# Side-chain swaps in a minibinder against UPF0102 protein HMPREF0724_10941

Target sequence, from Mycobacteriales: MARNLALGAMGEELAASALTAAGMRILDRNWRCRHGELDLIAVDGDTIVFVEVKTRSGLGFGSPAEAVTYAKQRRIRMLAQRWLADSDRHWPHVRFDVVAVLVDRRREPAVTHLPAVF

Starting binder, 82 residues: SERERAVEKIKQIIRGLFKRGKKEIALPVFFYILEDEGKDEPFKQEVKKFLKEKFALAGEDLSDEELEERYQEFLERDERER

Backbone model:
């Protein structure tokens, strides 16, 4: 529990930092409604970007590019529609990204930004 | 160097937590690093120094004794939750 809290916080901060370094602006983090939550919401020019952050530790291997399941994609799209409905701004382009973060015990954390994955 | 880059990334994490008013999560992050046997003592001390500086700027003077007490609490909770 405490380790998972720390790992999640590290992954989210590293993801937010990577997106900012790429020129994006973070609008919201951990946006919640009664139907679920969105990890990061960012702006890339005229595009509103909904970002799922996947953080793992150590060298235990599943695929580093483990895909977001179809069910999770549907939930993220539904939540994004609710966030957009609450927004006073029009966003002509919508994008869904994944940021994969590996916190490796033997080296610096690795951050991989996968744009437009669904 | 690899260590310098790794230290800077941890500092970025801590810096972001304080900026967003989530300084209480910075302690679990530091304690997670203390348990990481892949990080050497100079790495841990540099992160500790930075953490204490951030708390001091936020108006909290964390002593080494208080950090040790919080760390023991973290270890006890982690064992119960395993």
């Amino acid at each position: 529990m405490a380790r998972n809290l720390a790992l999640g916080a590290m992954g989210e901060e590293l993801a937010a930092s990577a997106l900012t370094a790429a020129g994006m602006r973070i609008l919201d983090r951990n946006w919640r409604c009664r139907h679920g939550e969105l990890d990061l919401i960012a702006v890339d020019g005229d595009t509103i970007v909904f970002v799922e952050v996947k953080t793992r530790s150590g060298l235990g291997f599943g695929s580093p590019a483990e895909a977001v399941t179809y069910a999770k994609q549907r939930r993220i799209r539904m939540l994004a529609q609710r966030w957009l409905a609450d927004s006073d701004r029009h966003w002509p382009h919508v994008r869904f990204d994944v940021v994969a973060v590996l916190v490796d015990r033997r080296r610096e954390p690795a951050v991989t930004h996968l744009p437009a994955v669904f | 160097s690899e260590r310098e880059r790794a230290v800077e990334k941890i500092k970025q994490i801590i810096r972001g937590l304080f900026k967003r008013g989530k300084k209480e999560i910075a302690l679990p992050v530091f304690f997670y690093i203390l348990e990481d046997e892949g990080k050497d003592e100079p790495f841990k001390q540099e992160v500790k120094k930075f953490l204490k500086e951030k708390f001091a700027l936020a108006g909290e003077d964390l002593s080494d004794e208080e950090l040790e007490e919080r760390y023991q609490e973290f270890l006890e909770r982690d064992e119960r939750e395993r």

The site runs along the target's N-terminal helix, where nonpolar Ala6, Met10 and Leu14 lie among charged Arg3 and Glu13. Nearby, a target loop presents Arg105, Arg106, Arg107, Glu108 and Pro109.

Each step swaps one or two binder residues in the incumbent, the best design so far. All structures and binding effects are computed estimates, untested by experiment.

## Along the target's helix

Q: Ile13, in binder helix 1, rests against target Met10, Glu13 and Leu14. Does alanine in place of Ile13 improve or worsen binding?

A: It worsens predicted binding, and the variant cannot be placed reliably on the target. Alanine is probably too short to cover this largely nonpolar patch.

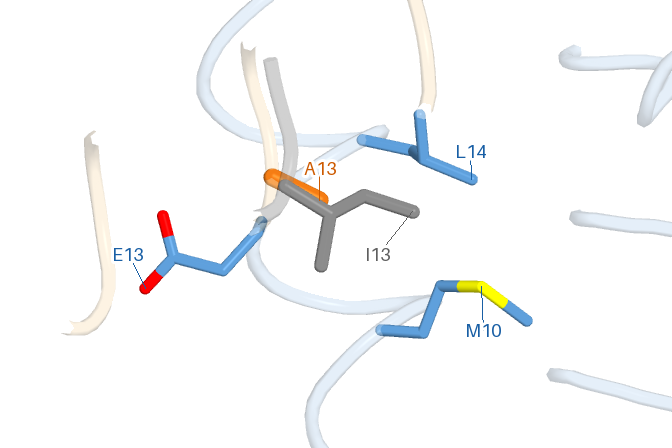
Alanine (new, orange) in place of Ile13 (old, gray), with target Met10, Glu13 and Leu14 in blue. Here and below, any dashes link polar atoms that lie close in one sampled model; the text counts only contacts that most of the models share.

Q: Arg20, also in helix 1, forms salt bridges with target Glu12 and Glu13 while lying against the target's like-charged Arg29. What happens with serine in place of Arg20?

A: Binding probably deteriorates, and no dependable binding arrangement emerges. The salt bridges may be worth more than relief from the neighboring positive charge.

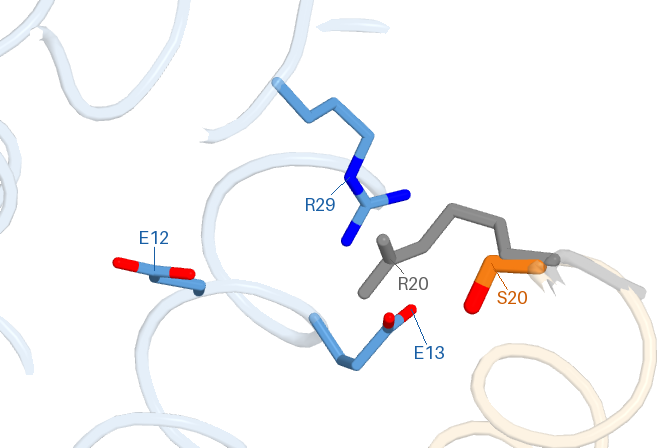
Serine in place of Arg20, with target Glu12, Glu13 and Arg29.

Q: In helix 1, Lys9 touches target Leu14 and Pro109, while Ile13 covers target Met10, Glu13 and Leu14. Judge alanine in place of both: does binding drop?

A: Yes, it is predicted to drop, leaving the contacts uncertain. Losing Ile13 could explain this alone, so the step says little about Lys9.

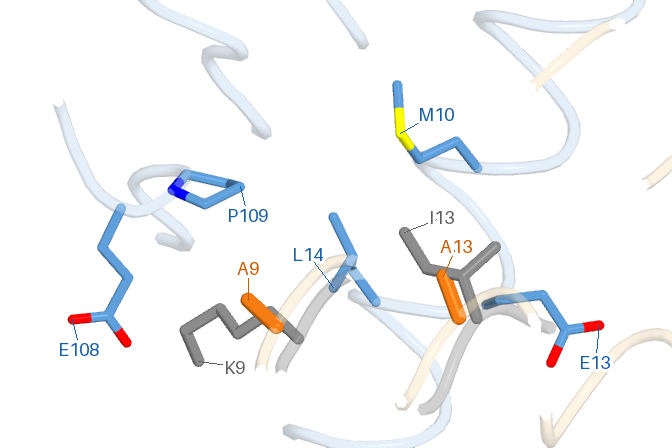
Alanines in place of Lys9 and Ile13, with target Met10, Glu13, Leu14, Glu108 and Pro109.

Q: Val29, in binder helix 2, sits against target Ala6 and Met10. Does tryptophan in place of Val29 improve binding, or is it a liability?

A: It is a predicted liability, with no clear docking position. The bulky indole probably overfills a space that suits valine.

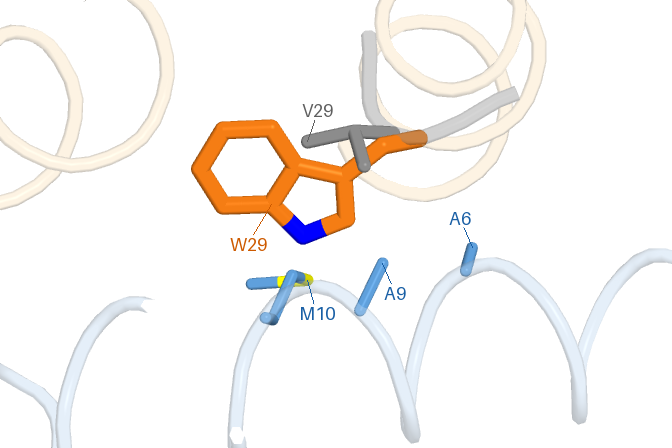
Tryptophan in place of Val29, overlaid on the earlier pose, with target Ala6, Ala9 and Met10.

## The target's loop and N terminus

Q: Binder Arg3, in helix 1, has no steady target contact, and Lys39, in a binder loop, grazes target Asp104, Arg105 and Arg107. Rank aspartate in place of Arg3 plus tyrosine in place of Lys39 against the incumbent: which binds more strongly?

A: The variant is predicted to be stronger and becomes the incumbent. Tyr39 lies against target Arg105, binder Lys9 gains contact with target Glu108, and Asp3 has no steady partner. Less positive charge near an arginine-rich loop may help, as may the ring's packing, but neither swap is tested alone.

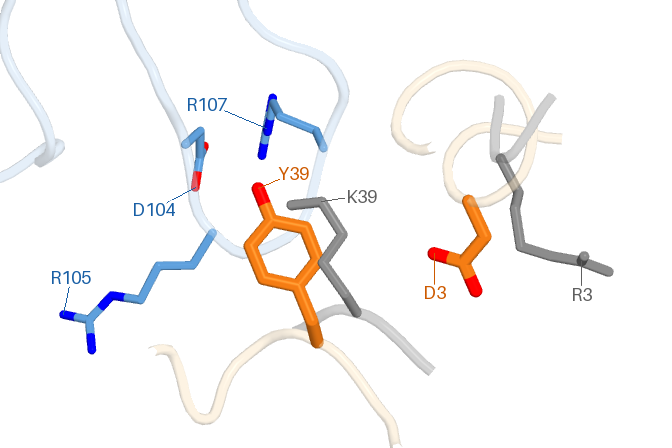
Tyrosine in place of Lys39 and aspartate in place of binder Arg3, with target Asp104, Arg105 and Arg107.

Q: Lys9 in helix 1 now touches target Leu14, Glu108 and Pro109. How does alanine in place of Lys9 look on its own?

A: Promising: modeled binding improves, and the swap is kept. Ala9 touches only target Pro109, while binder Ala6 gains contact with target Arg107. A smaller, uncharged residue may let the helix settle against the loop. This also points to the loss of Ile13 as the problem in the earlier pair.

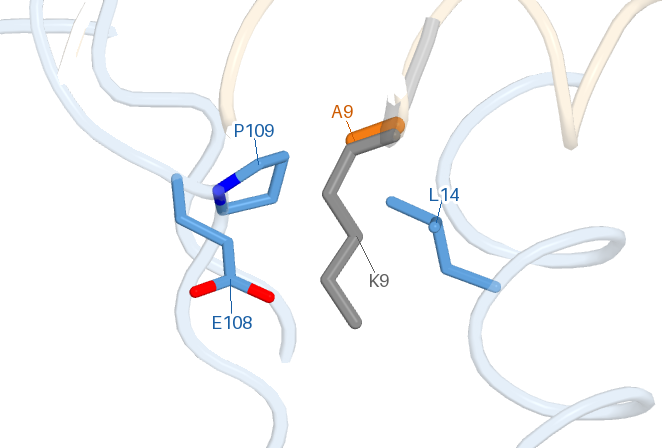
Alanine in place of Lys9, with target Leu14, Glu108 and Pro109.

Q: The binder's loop residue Tyr39 leans on target Arg105, and Asp78 in helix 4 now only brushes target Met1 and Arg3. Does aspartate in place of Tyr39, with glutamate in place of Asp78, improve or worsen binding?

A: It greatly worsens predicted binding. Asp39 has no steady contact, although Glu78 gains packing, backbone hydrogen bonds and a salt bridge at the target's N terminus. Losing the tyrosine may outweigh those gains, but the two effects cannot be separated.

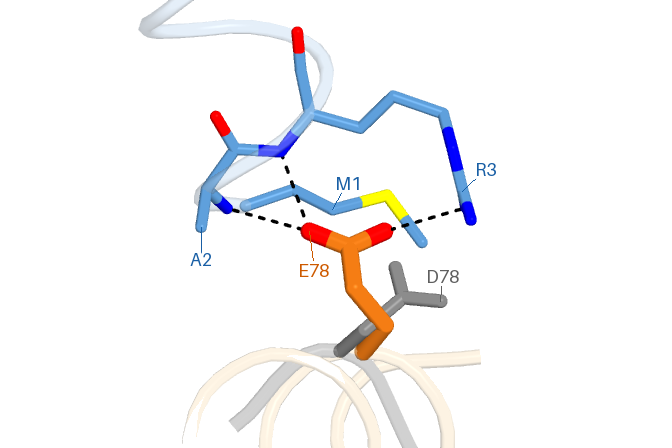
Glutamate in place of Asp78, with the old binder overlaid on the new pose beside target Met1, Ala2 and Arg3.

Q: Arg5 in helix 1 forms a salt bridge with target Glu108, and the binder's loop residue Asp36 touches target Arg105. What happens with tryptophan in place of Arg5 and histidine in place of Asp36?

A: Binding probably deteriorates sharply, and the modeled complex is unreliable. Each swap removes a charge complementary to the target loop, so either or both could be responsible.

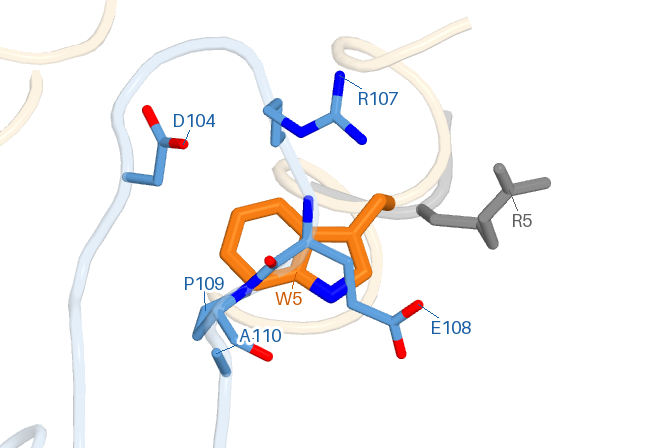
Tryptophan in place of Arg5, overlaid on the earlier pose, with target Arg107, Glu108 and Pro109.

## The face of binder helix 2

Q: Tyr32 in helix 2 nestles among target Arg3, Ala6, Leu7 and Met10. Judge glutamate in place of Tyr32: does binding drop?

A: Yes, predicted binding drops steeply, with no trustworthy placement. Despite the nearby arginine, this mostly nonpolar surface probably suits a ring far better than a carboxylate.

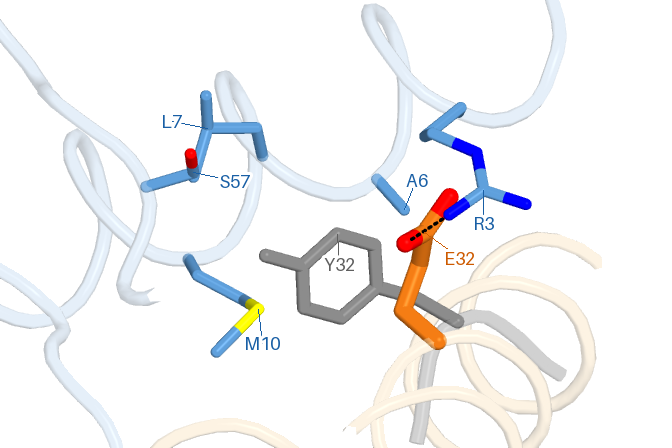
Glutamate in place of Tyr32, with target Arg3, Ala6, Leu7 and Met10.

Q: Pro28 in helix 2 makes only glancing contact with target Ala6. Does aspartate in place of Pro28 improve binding, or is it a liability?

A: It greatly improves predicted binding and joins the incumbent. Asp28 still only skims target Ala6, while binder Asp78 gains a hydrogen bond to the backbone of target Arg3. These contacts hardly explain so large a gain. Proline lacks a backbone amide hydrogen, so replacing it may steady the helix.

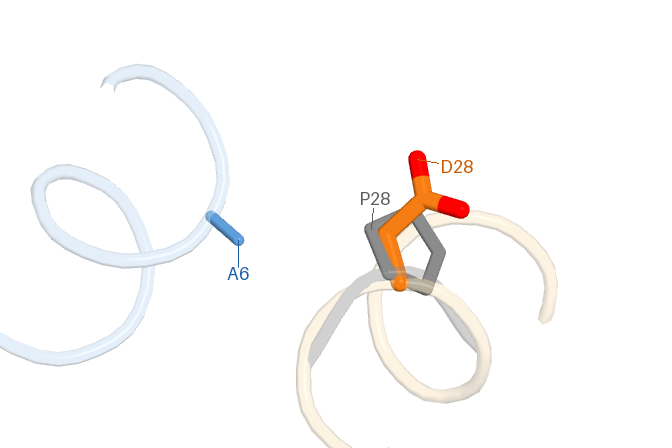
Aspartate in place of Pro28, with target Ala6.

Q: Val29 in helix 2 touches target Met10, and Glu81 in helix 4 touches target Met1. Rank lysine in place of Val29 plus arginine in place of Glu81 against the incumbent: which binds more strongly?

A: The incumbent, by a wide predicted margin. The variant's contacts are unresolved. Lysine may bury a charge against methionine, and both swaps make the binder more positive at an arginine-rich site, so neither takes the blame alone.

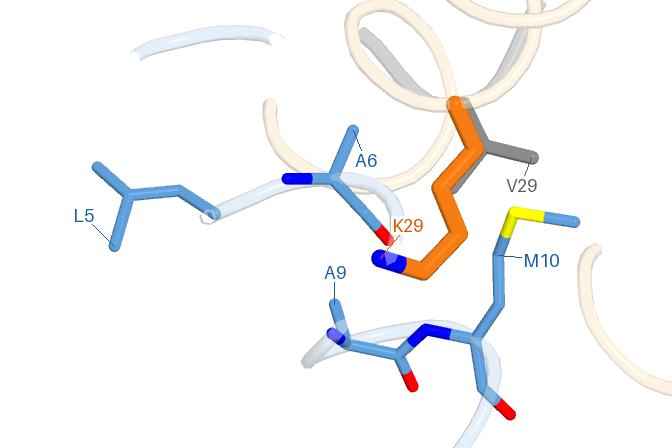
Lysine in place of Val29, overlaid on the earlier pose, with target Leu5, Ala6, Ala9 and Met10.

Q: Tyr32 in helix 2 still contacts target Arg3, Ala6, Leu7 and Met10. How does tryptophan in place of Tyr32 look?

A: Poor: computed binding deteriorates. Trp32 keeps those partners and also reaches target Ser57 and Val103. However, binder Asp3 loses a salt bridge it has by now formed with target Arg106, and binder Arg82 approaches the like-charged target Arg3. The larger ring may shift the binder at a cost elsewhere.

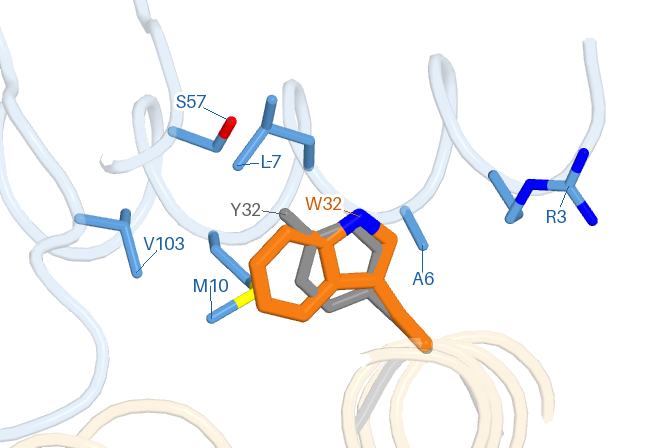
Tryptophan in place of Tyr32, with target Arg3, Ala6, Leu7, Met10, Ser57 and Val103.

## Across binder helices 1 and 2

Q: Glu35 in helix 2 lies against target Arg3 and forms a salt bridge with it. Does tyrosine in place of Glu35 improve or worsen binding?

A: Neither; the prediction looks neutral, and the incumbent stays. Tyr35 still touches target Arg3, and binder Asp78 takes up a salt bridge with that arginine, which may compensate.

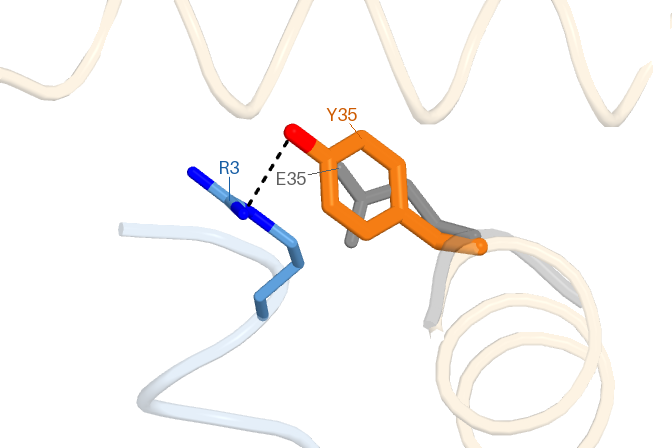
Tyrosine in place of Glu35, with target Arg3.

Q: Glu2 in helix 1 scarcely reaches target Arg106, Arg107 and Glu108. What happens with serine in place of Glu2?

A: Binding probably stays level, so the swap is not kept. Ser2 meets target Arg107, and the backbones of binder Asp3 and target Arg106 form a hydrogen bond. These gains may be minor, or offset by the lost negative charge.

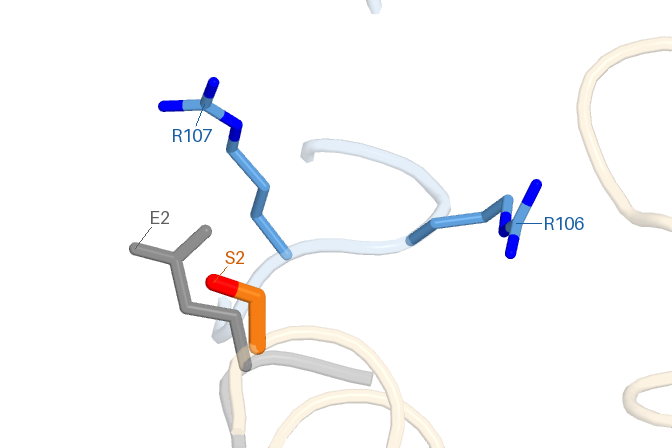
Serine in place of Glu2, with target Arg106 and Arg107.

Q: Glu35 in helix 2 retains its packing and salt bridge with target Arg3. Judge valine in place of Glu35: does binding drop?

A: No, it is expected to hold steady, and the incumbent remains. Val35 touches target Arg3, while binder Tyr32 loses contact with target Ala6. Binder Asp78 again pairs with the arginine, suggesting that either acid can serve.

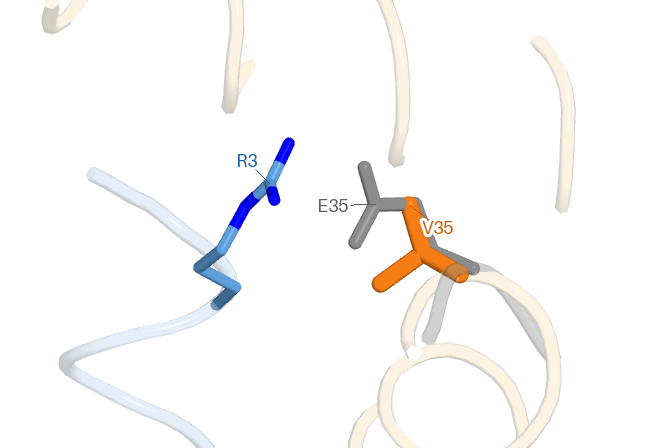
Valine in place of Glu35, with target Arg3.

Q: In binder helix 1, Ala9 touches target Pro109 and Ile10 grazes target Met10. Does methionine in place of Ala9, with valine in place of Ile10, improve binding, or is it a liability?

A: It is a large predicted liability. Met9 still meets target Pro109, but Val10 has no steady contact. Binder Asp3 and Asp40 lose salt bridges to target Arg106, and binder Ala6 parts from target Arg107. Methionine may push the loop away, though valine could also loosen the binder's own packing.

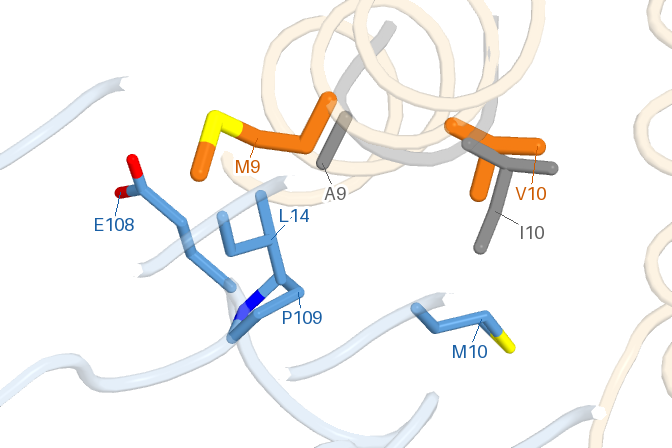
Methionine in place of Ala9 and valine in place of Ile10, with target Met10, Leu14, Glu108 and Pro109.

## The whole interface

The best design overall: SEDERAVEAIKQIIRGLFKRGKKEIALDVFFYILEDEGYDEPFKQEVKKFLKEKFALAGEDLSDEELEERYQEFLERDERER

It carries aspartate in place of Arg3, alanine in place of Lys9, aspartate in place of Pro28 and tyrosine in place of Lys39. Its interface is modeled with confidence, and its predicted binding is far better than the starting binder's.

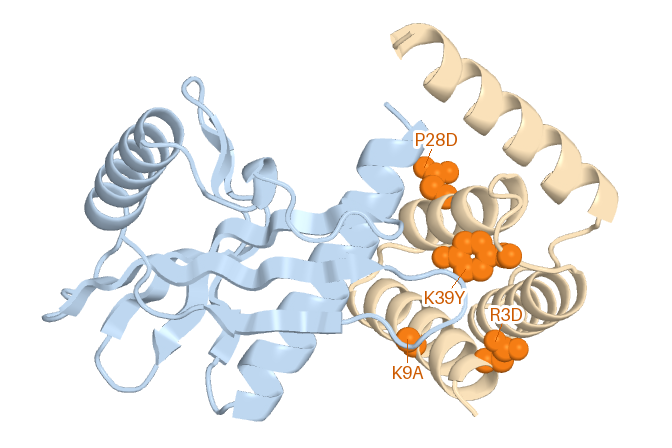
The final complex, with the target pale blue, the binder pale orange and the swapped side chains as orange spheres.

Against the target's helix, the predictions favor well-fitted hydrophobic and aromatic binder residues: Ile13, Val29 and Tyr32, flanked by Arg20 pairing with target Glu13. They prefer alanine to lysine at binder position 9 and aspartate to proline at 28, while positions 2 and 35 tolerate the swaps tried.

At the target's loop, they favor binder acids at 3, 36 and 40 facing the arginines, Tyr39 against target Arg105, and Arg5 opposite target Glu108, although none of these is tested alone. The predictions argue against trimming binder Ile13 or Arg20, putting a bulky ring at 29, enlarging or charging Tyr32 and, more tentatively, adding positive charge near the target's arginines.